The starting design was an antibody Fv set against a largely helical face of a DUF4325 domain-containing protein from Betaproteobacteria. Every structure and change in binding described here came from a prediction model, and none was measured at the bench.

Target: MTTVMLAERAVGGRLLGSRPSAHAIRDLIEATLQAGDQVVLDFAGTDVTQSFIDELVGVLVLERGEDVLQSLVFRNCSPDTQTILHFVVSDRLDQLSQSRPVH

Starting Fv: VH: EVQLQQSGAELVKPGASVKLSCTASGFTFTDSKMHWVKQRPEQGLEWIGRIDPGDGNAKYDPKFQGKATITADTSSNTAYLQLSSLTSEDTAVYYCARLDYYFYWGQGTTLTVSS VL: DIVLTQSQKFMSTSVGDRVSVTCKASQNIFFLLAWYQQKPGQSPKALIYSTNVRASGVPDRFTGSGSGTDFTLTISNVQSEDLAEYFCQQDVSRPYTFGGGTKLEIK

Folding the sequences together gives this model.
């Protein structure tokens, strides 16, 4: 189990707001999942934007399907962060059901 | 402040159609989906469907396919629920709801279908 | 369709008590579970979303817990104004279904 301390990746403060920074972290997540390990995302001391969370987690849901959520642990989320996570994940699951074959 | 203001109570005859409205304020209408929910005392809460106002795409519970039509008018920030071929089973309270970002419900519209 | 089961349709309790309302999903819904309160004659109001996040203005005595398929709304120090029906809802997949509801009576 690999823990990513998101505060260590905020530039100039608490805010994680860019897709490029989220993409870099997502590459680490992908490598960890490829190695068969779970990922803990620790949001302590951070503020996030919807675009950051979508690039970080939303894209994972679209590319890997809903089962990726079983390999992710979200820790120390503020109420605002959890609200954004809920919206992004739910929205991408809604989108995924439109583009996937019916089983 | 977020508000979802629904249209007033309706009394209609079987076989008719009705169009219920839900006007949003206090948030950007096109940033979230609008949901419609039916409530009858013994049947609980039933999800009818939702619309994405940004592209007008509506999705429905299969039980309501052909019964319900959900639309939105972005110029008036208003979502609509049209119910067709009304029967006594359509007598209910109908809610619009925002079920993302701070979750909020309208006050409900009572529809009575009676001859 | 994902079925949400609230096995207790009615519960009776007293002011000051602790009560737990349960919701069981027919399949994994991860953290995407909300709880609503509906007082007599009113529209539903959000209590909890994302399993355990209180909506704005909701007292600390309301807490949510669970994951996967088993979820609980706990009301500690029950107050007379908590007389209501409580519903769970999932938003993992359409149709976004509700539990059948649990009516809480306060003695």
């Amino acid at each position: 189990m690999t823990t990513v301390m998101l505060a260590e990746r905020a530039v100039g403060g608490r805010l994680l707001g860019s897709r490029p920074s989220a993409h870099a972290i997502r590459d680490l997540i992908e490598a960890t999942l490829q190695a068969g390990d779970q990922v803990v995302l620790d949001f302590a001391g951070t503020d996030v934007t919807q675009s950051f969370i979508d690039e970080l987690v939303g894209v994972l849901v679209l590319e890997r399907g809903e089962d990726v959520l079983q390999s992710l642990v979200f820790r120390n989320c503020s109420p605002d962060t959890q609200t954004i996570l809920h919206f992004v994940v739910s929205d991408r699951l809604d989108q995924l059901s439109q583009s996937r074959p019916v089983h | 402040e977020v508000q979802l203001q629904q249209s007033g109570a309706e009394l209609v005859k079987p076989g008719a159609s009705v169009k219920l409205s839900c006007t949003a304020s206090g948030f950007t209408f096109t940033d979230s989906k609008m949901h419609w929910v039916k409530q009858r005392p013994e049947q609980g809460l039933e999800w009818i469907g939702r619309i994405d106002p940004g592209d007008g795409n509506a999705k429905y519970d299969p039980k309501f396919q052909g019964k319900a039509t959900i639309t939105a008018d972005t110029s008036s920030n208003t979502a609509y629920l049209q119910l067709s071929s009304l029967t006594s089973e359509d007598t209910a309270v109908y809610y619009c709801a925002r079920l993302d970002y701070y979750f909020y419900w309208g006050q409900g519209t009572t529809l009575t279908v009676s001859s | 369709d994902i079925v949400l089961t609230q096995s207790q349709k009615f519960m009776s309790t007293s002011v000051g008590d602790r009560v737990s309302v349960t919701c069981k999903a027919s399949q994994n819904i991860f953290f995407l579970l909300a709880w609503y309160q509906q007082k007599p004659g009113q529209s539903p109001k959000a209590l909890i979303y994302s399993t355990n996040v209180r909506a704005s203005g909701v007292p600390d005595r309301f807490t949510g817990s669970g994951s996967g398929t088993d979820f609980t709304l706990t009301i500690s120090n029950v107050q007379s104004e908590d007389l209501a029906e409580y519903f769970c809802q999932q938003d993992v997949s359409r149709p976004y279904t509700f539990g059948g509801g649990t009516k809480l009576e306060i003695k």

Numbering runs sequentially along each chain. H: and L: mark the heavy and light chains, and unprefixed residues are the target's.

The Fv lay along the helical stretch from P79 to Q98. Light-chain loops surrounded H86 and reached across to E66, L69 and F74, while CDR-H3 rested against T83 and F87. Farther along, H:K33 formed a salt bridge with D91, and H:R50 and L:R94 paired with D94.

## Mutant 1: L:D91Q

L:D91, in CDR-L3, hydrogen-bonded to H86 and made a backbone hydrogen bond with S90. With L:D91Q, the predicted bond with the target was far weaker than in the starting design. The model could not place the mutant reliably. Glutamine is longer and neutral, so the short carboxylate probably offered H86 a geometry or charge that the amide could not reproduce.

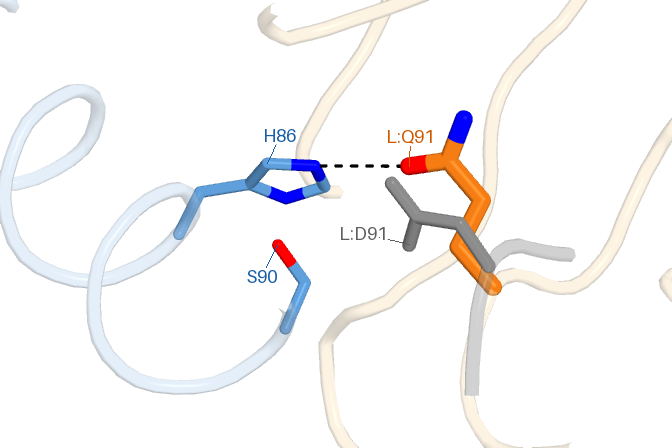
L:D91Q beside H86 and S90, with the old side chain gray, the new one orange and target residues blue. Here and below, any dashes link polar atoms that lie close in one sampled model; the text follows the consensus of the predictions, so the two can differ.

## Mutant 2: L:L33Y + L:V53R

L:L33 had no steady contact with the target, while L:V53, in CDR-L2, lay against P79 and Q82. Predicted affinity for L:L33Y + L:V53R came out sharply down, and no dependable docking emerged. Arginine may have been too long and polar for valine's place, or tyrosine may have disturbed the base of CDR-L1.

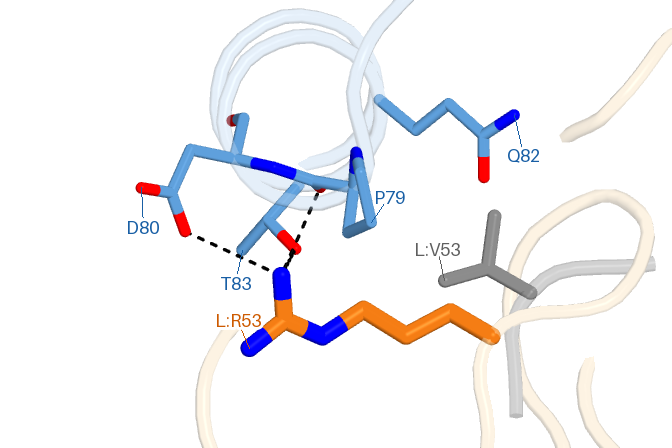
L:V53R with P79, D80, Q82 and T83.

## Mutant 3: L:F31P + L:V53R

Here L:V53R was paired with an edit to L:F31, whose CDR-L1 ring nestled among F74, L85, H86 and V89. The pair was predicted to be highly detrimental to binding, and the complex was left uncertain. Proline removes the ring and constrains the backbone, but the accompanying arginine could also have been responsible.

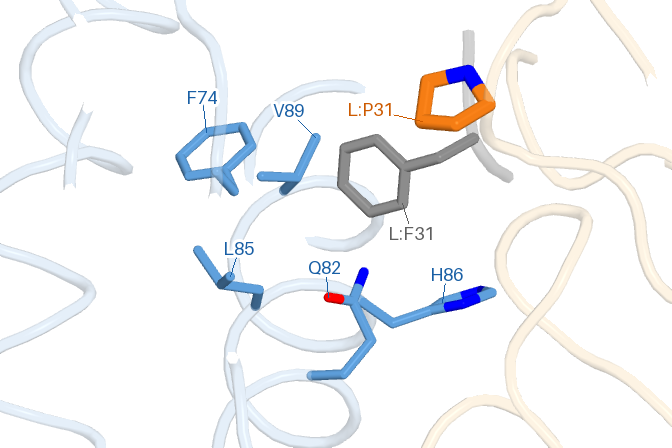
L:F31P laid onto the earlier design's pose, with F74, Q82, L85, H86 and V89.

## Mutant 4: L:F31R

L:F31R changed only the phenylalanine in that mostly nonpolar patch. Modelled binding fell steeply, with no convincing placement on the target. Burying a charge against F74, L85 and V89 would be costly, and the aromatic packing would be lost as well.

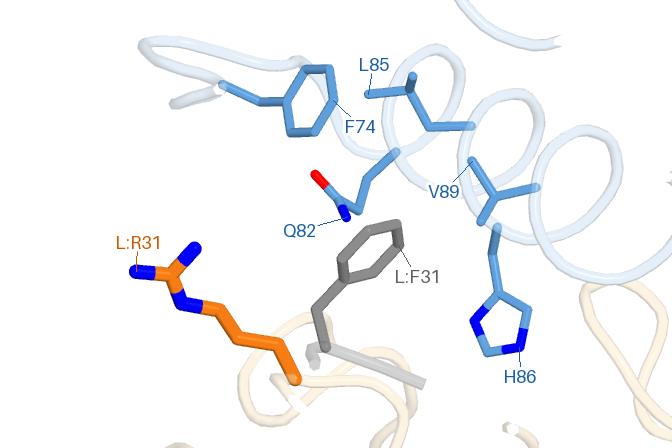
L:F31R laid onto the earlier design's pose, with F74, Q82, L85, H86 and V89.

## Mutant 5: L:F31Y

L:F31Y kept the ring that met F74, L85, H86 and V89, adding a hydroxyl. This made for a much worse predicted binder, again without a settled binding mode. Together with the proline and arginine mutants, it suggested a snug hydrophobic site that fits phenylalanine and has no room or partner for a polar tip.

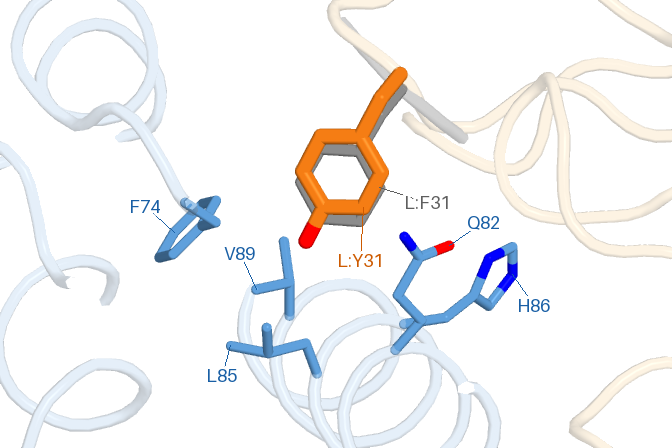
L:F31Y with F74, Q82, L85, H86 and V89.

## Mutant 6: H:A58T

H:A58, in CDR-H2, made no lasting contact with the target. H:A58T was predicted to favor complex formation, and it became the best design so far.

The threonine also stayed off the target, but neighboring H:K59 gained hydrogen bonds to S97, and L:L32 picked up V89. H:D100 loosened from F87, and backbone hydrogen bonds between L:D91 and S90 and between L:R94 and D94 disappeared. The benefit was presumably indirect, perhaps from a β-branched residue steadying CDR-H2.

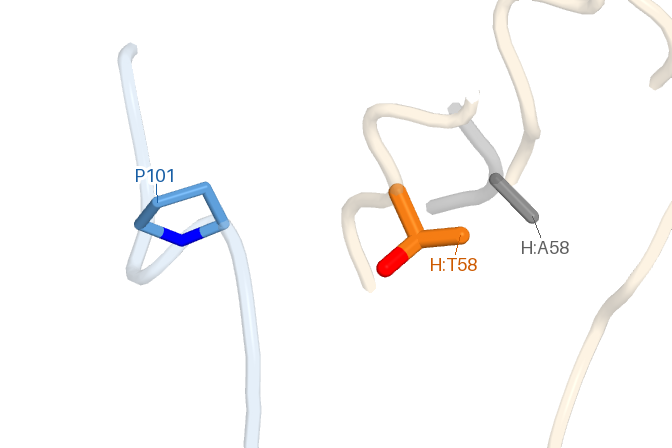
H:A58T with the target's P101.

## Mutant 7: H:Y101N + L:D91S + L:R94N

H:Y101 covered T83 and F87, L:D91 hydrogen-bonded to H86 and S90, and L:R94 formed a salt bridge with D94 and bonded to the S90 backbone. The triple mutant was expected to bind far more weakly than the best design so far.

H:N101 made a backbone hydrogen bond with H86, while L:S91 and L:N94 only grazed the target. Every side chain had shrunk, and the combined loss of packing and polar contacts probably explained the drop.

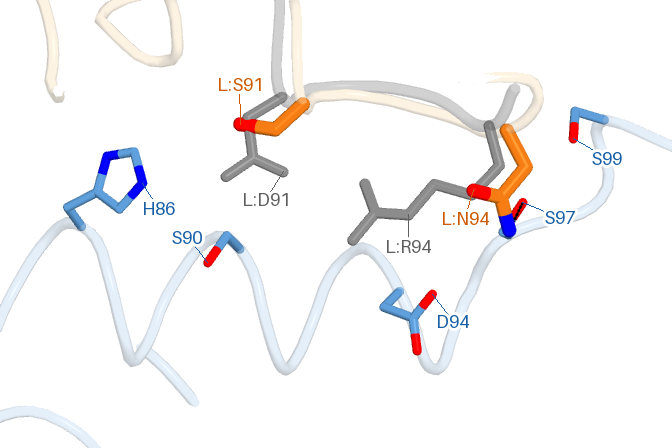
L:R94N and L:D91S with H86, S90, D94, S97 and S99.

## Mutant 8: H:D100E

H:D100, in CDR-H3, now only brushed H86, F87 and S90. H:D100E sent computed affinity a long way down. The glutamate just skimmed F87 and S90, and L:F31 lost contact with V89. The longer side chain may have shifted the fit in this setting, but the contacts hardly explained so large a fall.

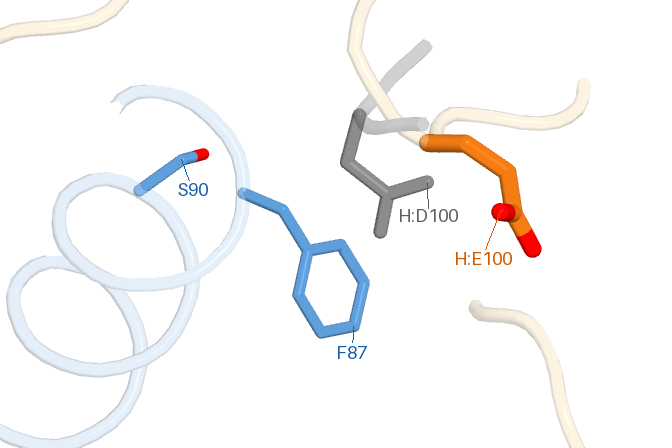
H:D100E with F87 and S90.

## Mutant 9: H:K59Y

H:K59 lay against D94 and hydrogen-bonded to S97. H:K59Y was predicted to harm binding severely.

The tyrosine instead leaned on Q98 and hydrogen-bonded to it. L:D91 and L:Y96 regained bonds with S90 and D94, but H:K33 lost its packing against D94, L:L32 left V89, and L:R94 released the S90 backbone. A flexible, positive side chain seemed better suited to this spot beside an aspartate.

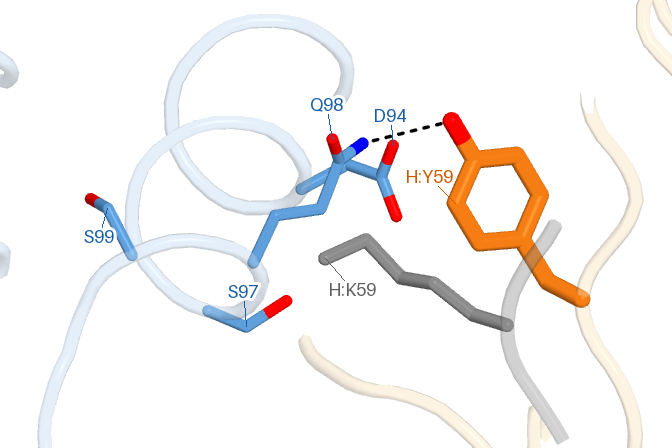
H:K59Y with D94, S97, Q98 and S99.

## Mutant 10: H:K33R + H:N57S + L:S50R

H:K33 paired with the target's D91, H:N57 lightly touched Q98, and L:S50 sat close against Q82 and H86, hydrogen-bonding to both. With all three edits, predicted binding dropped heavily and the Fv found no reliable position. Crowding from arginine in the small serine's place is a plausible cause, though no edit was tested alone.

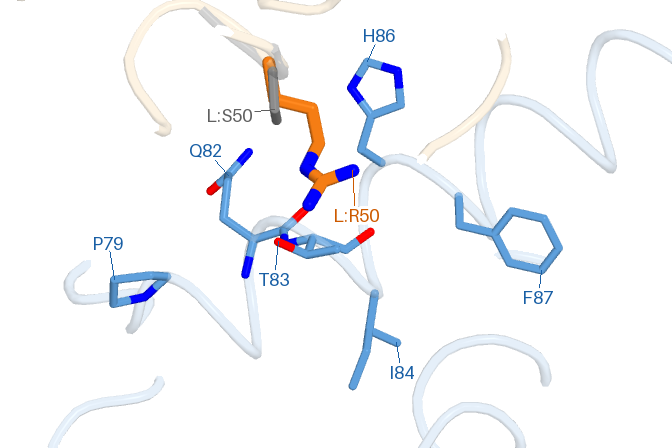
L:S50R laid onto the earlier design's pose, with P79, Q82, T83, I84, H86 and F87.

## Mutant 11: H:S32D + L:D91L + L:V92W

H:S32 grazed F87, L:D91 bonded to H86 and S90, and L:V92 just reached E66 and L93. The combination made for a far poorer modelled binder, with no trustworthy complex. Leucine cannot supply the aspartate's side-chain hydrogen bonds, which fits the earlier L:D91 mutants, but the added charge or bulky tryptophan may have contributed.

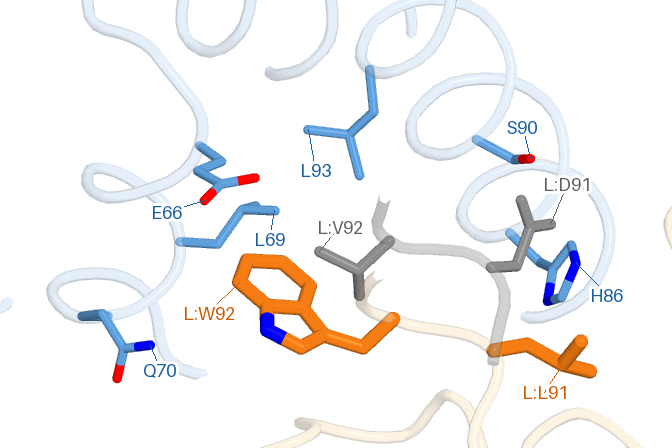
L:V92W and L:D91L with E66, L69, Q70, H86, S90 and L93.

## Mutant 12: L:L32Y

L:L32, in CDR-L1, rested on H86 and V89. L:L32Y was predicted to disfavor complex formation strongly, and its docking remained unresolved. The long, rigid ring probably could not fit where leucine had tucked against the helix.

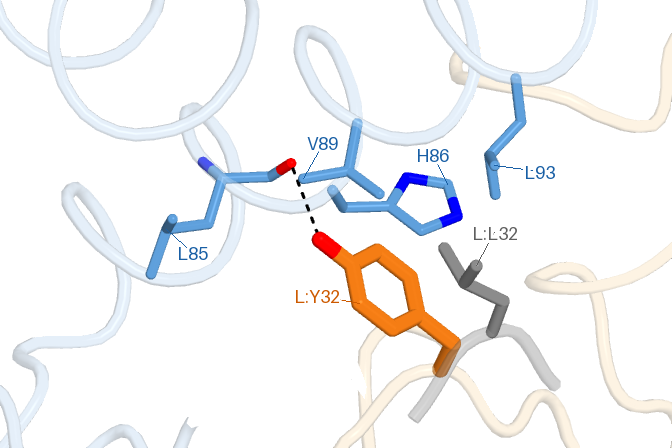
L:L32Y with L85, H86, V89 and L93.

## Mutant 13: H:T58I + H:D100R

H:T58 stood clear of the target, and H:D100 skimmed H86, F87 and S90. The double mutant's predicted bond was weaker than that of the best design so far.

The isoleucine made no steady contact, and the arginine lay against F87. H:K33 gained a salt bridge with D94, H:N57 met Q98, and H:Y101 made a backbone bond with H86. However, H:K59 lost a bond to S97, H:F103 left H86, and L:F30 left E66. These mixed changes gave no clear explanation.

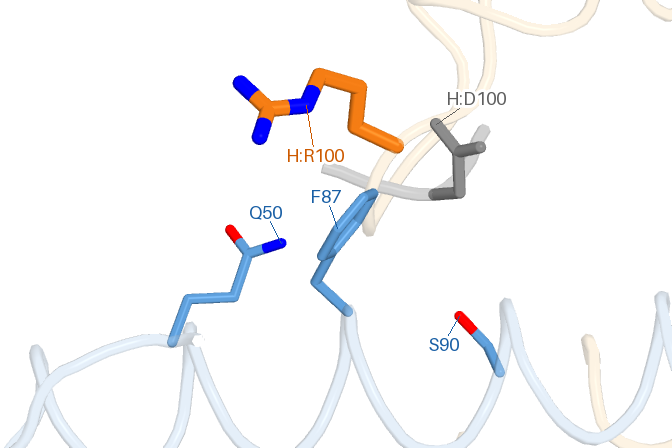
H:D100R with Q50, F87 and S90.

## Mutant 14: L:V92F + L:R94Y

In CDR-L3, L:V92 scarcely reached E66 and L93, while L:R94 held D94 by a salt bridge and bonded to the S90 backbone. Predicted affinity for L:V92F + L:R94Y came out higher, and both edits were carried forward.

L:F92 now sat properly against E66 and L93. L:Y94 hydrogen-bonded to D94 and laid its ring along D94 and S97. The added packing apparently outweighed losing the salt bridge, along with contacts from H:K59 to S97, H:Y101 to T83 and L:F30 to E66. Neither edit could be credited separately.

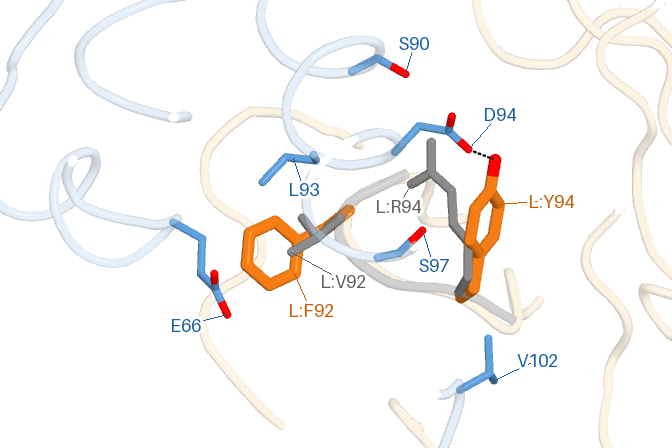
L:R94Y and L:V92F with E66, S90, L93, D94, S97 and V102.

## Mutant 15: H:L99F + H:D100E + L:I29V

H:L99 and L:I29 had no steady target contacts, and H:D100 brushed F87 and S90. Together, the edits were predicted to benefit binding, making this the best design so far.

H:F99 grazed S90, H:E100 settled against F87, and L:V29 stayed off the target. H:Y101 regained T83 and engaged H86 through packing and a backbone hydrogen bond, while H:K33 lost packing against D94. CDR-H3 seemed to have seated more closely. Since H:D100E alone had fared badly, its effect probably depended on the surrounding edits, including the new CDR-L3.

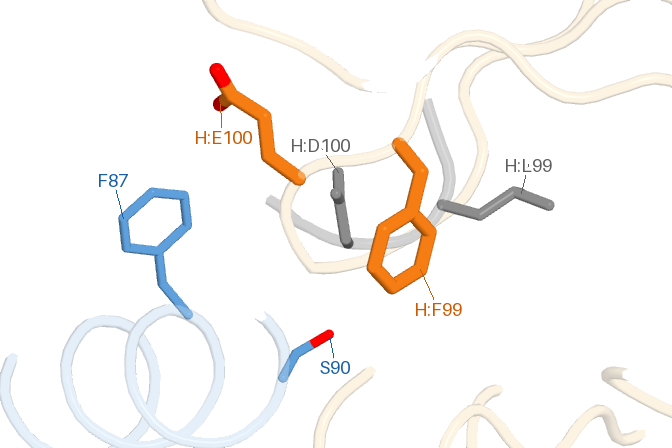
H:D100E and H:L99F with F87 and S90.

## Mutant 16: L:F30Y + L:F92Y

L:F30 lay against L69 and Q70, and L:F92 against E66, L69 and L93. With both changed to tyrosine, modelled binding stayed about the same, and the edits were not kept. Both rings retained their partners. Unlike at L:F31, the hydroxyls could probably point toward solvent at this more polar edge.

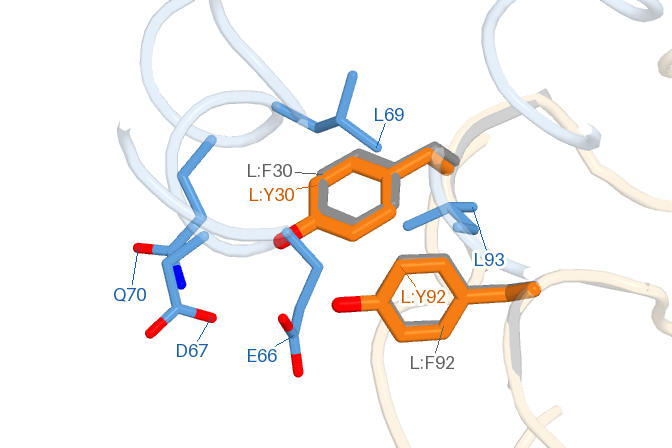
L:F92Y and L:F30Y with E66, D67, L69, Q70 and L93.

## Mutant 17: H:Y101W + L:Y94K

H:Y101 covered T83, H86 and F87, and L:Y94 lay along D94 and S97, hydrogen-bonded to D94. The two edits made for a worse predicted binder.

Tryptophan kept the tyrosine's contacts, while lysine formed a salt bridge with D94 and a hydrogen bond to S97. L:D91 regained its bond to S90, but H:K59 lost packing with S97, and L:S50 with Q82. Losing the ring at L:94 may have mattered, consistent with mutant 14, although the tryptophan could share the cost.

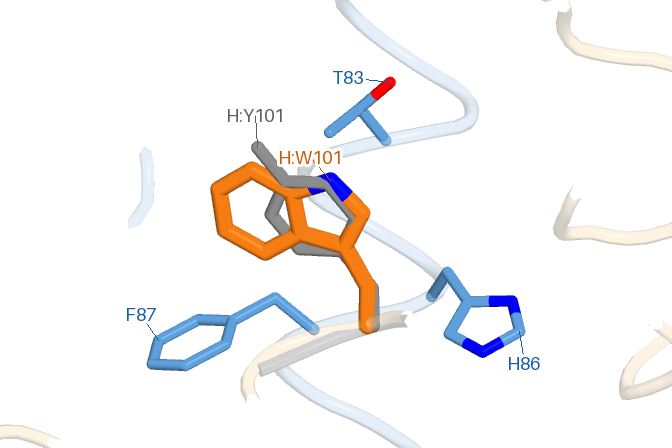
H:Y101W with T83, H86 and F87.

## What the target wants

The best design overall was mutant 15, carrying H:A58T + H:L99F + H:D100E + L:I29V + L:V92F + L:R94Y. It was predicted to bind far better than the start, with a confidently modelled interface.

Final Fv: VH: EVQLQQSGAELVKPGASVKLSCTASGFTFTDSKMHWVKQRPEQGLEWIGRIDPGDGNTKYDPKFQGKATITADTSSNTAYLQLSSLTSEDTAVYYCARFEYYFYWGQGTTLTVSS VL: DIVLTQSQKFMSTSVGDRVSVTCKASQNVFFLLAWYQQKPGQSPKALIYSTNVRASGVPDRFTGSGSGTDFTLTISNVQSEDLAEYFCQQDFSYPYTFGGGTKLEIK

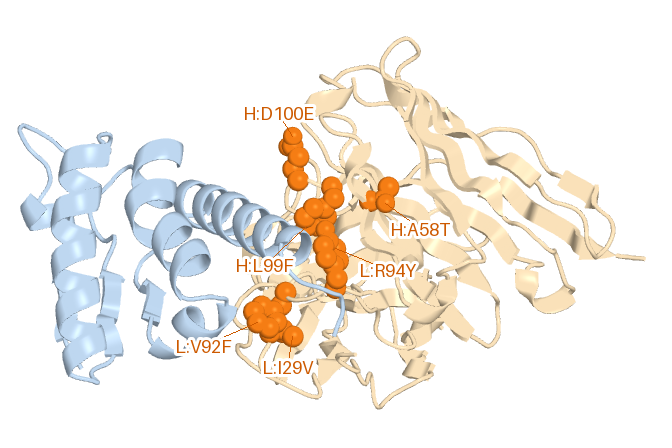
The final complex, with the target pale blue, the binder pale orange and side chains that differ from the start as orange spheres.

The predictions favored a close fit around H86: phenylalanine at L:31 against F74, L85 and V89, leucine at L:32, and aspartate at L:91 for hydrogen bonding. Small residues at L:50 and L:53 remained beside Q82, though they were only challenged in combinations.

Around that core, the favored design used aromatics: phenylalanine or tyrosine at L:30 and L:92 near L69, tyrosine at L:94 along D94 and S97, and tyrosine at H:101 over T83, H86 and F87. H:K33 and H:R50 answered the target's D91 and D94 with positive charge, and lysine at H:59 held S97. Threonine at H:58 helped without touching the target, while glutamate at H:100 was favored only alongside other edits.

The predictions argued against polar or charged groups at L:31, a large ring at L:32 or H:59, replacing L:D91, and shrinking several contact residues at once. A salt bridge from L:94 to D94 was not enough to outdo the designs with tyrosine there.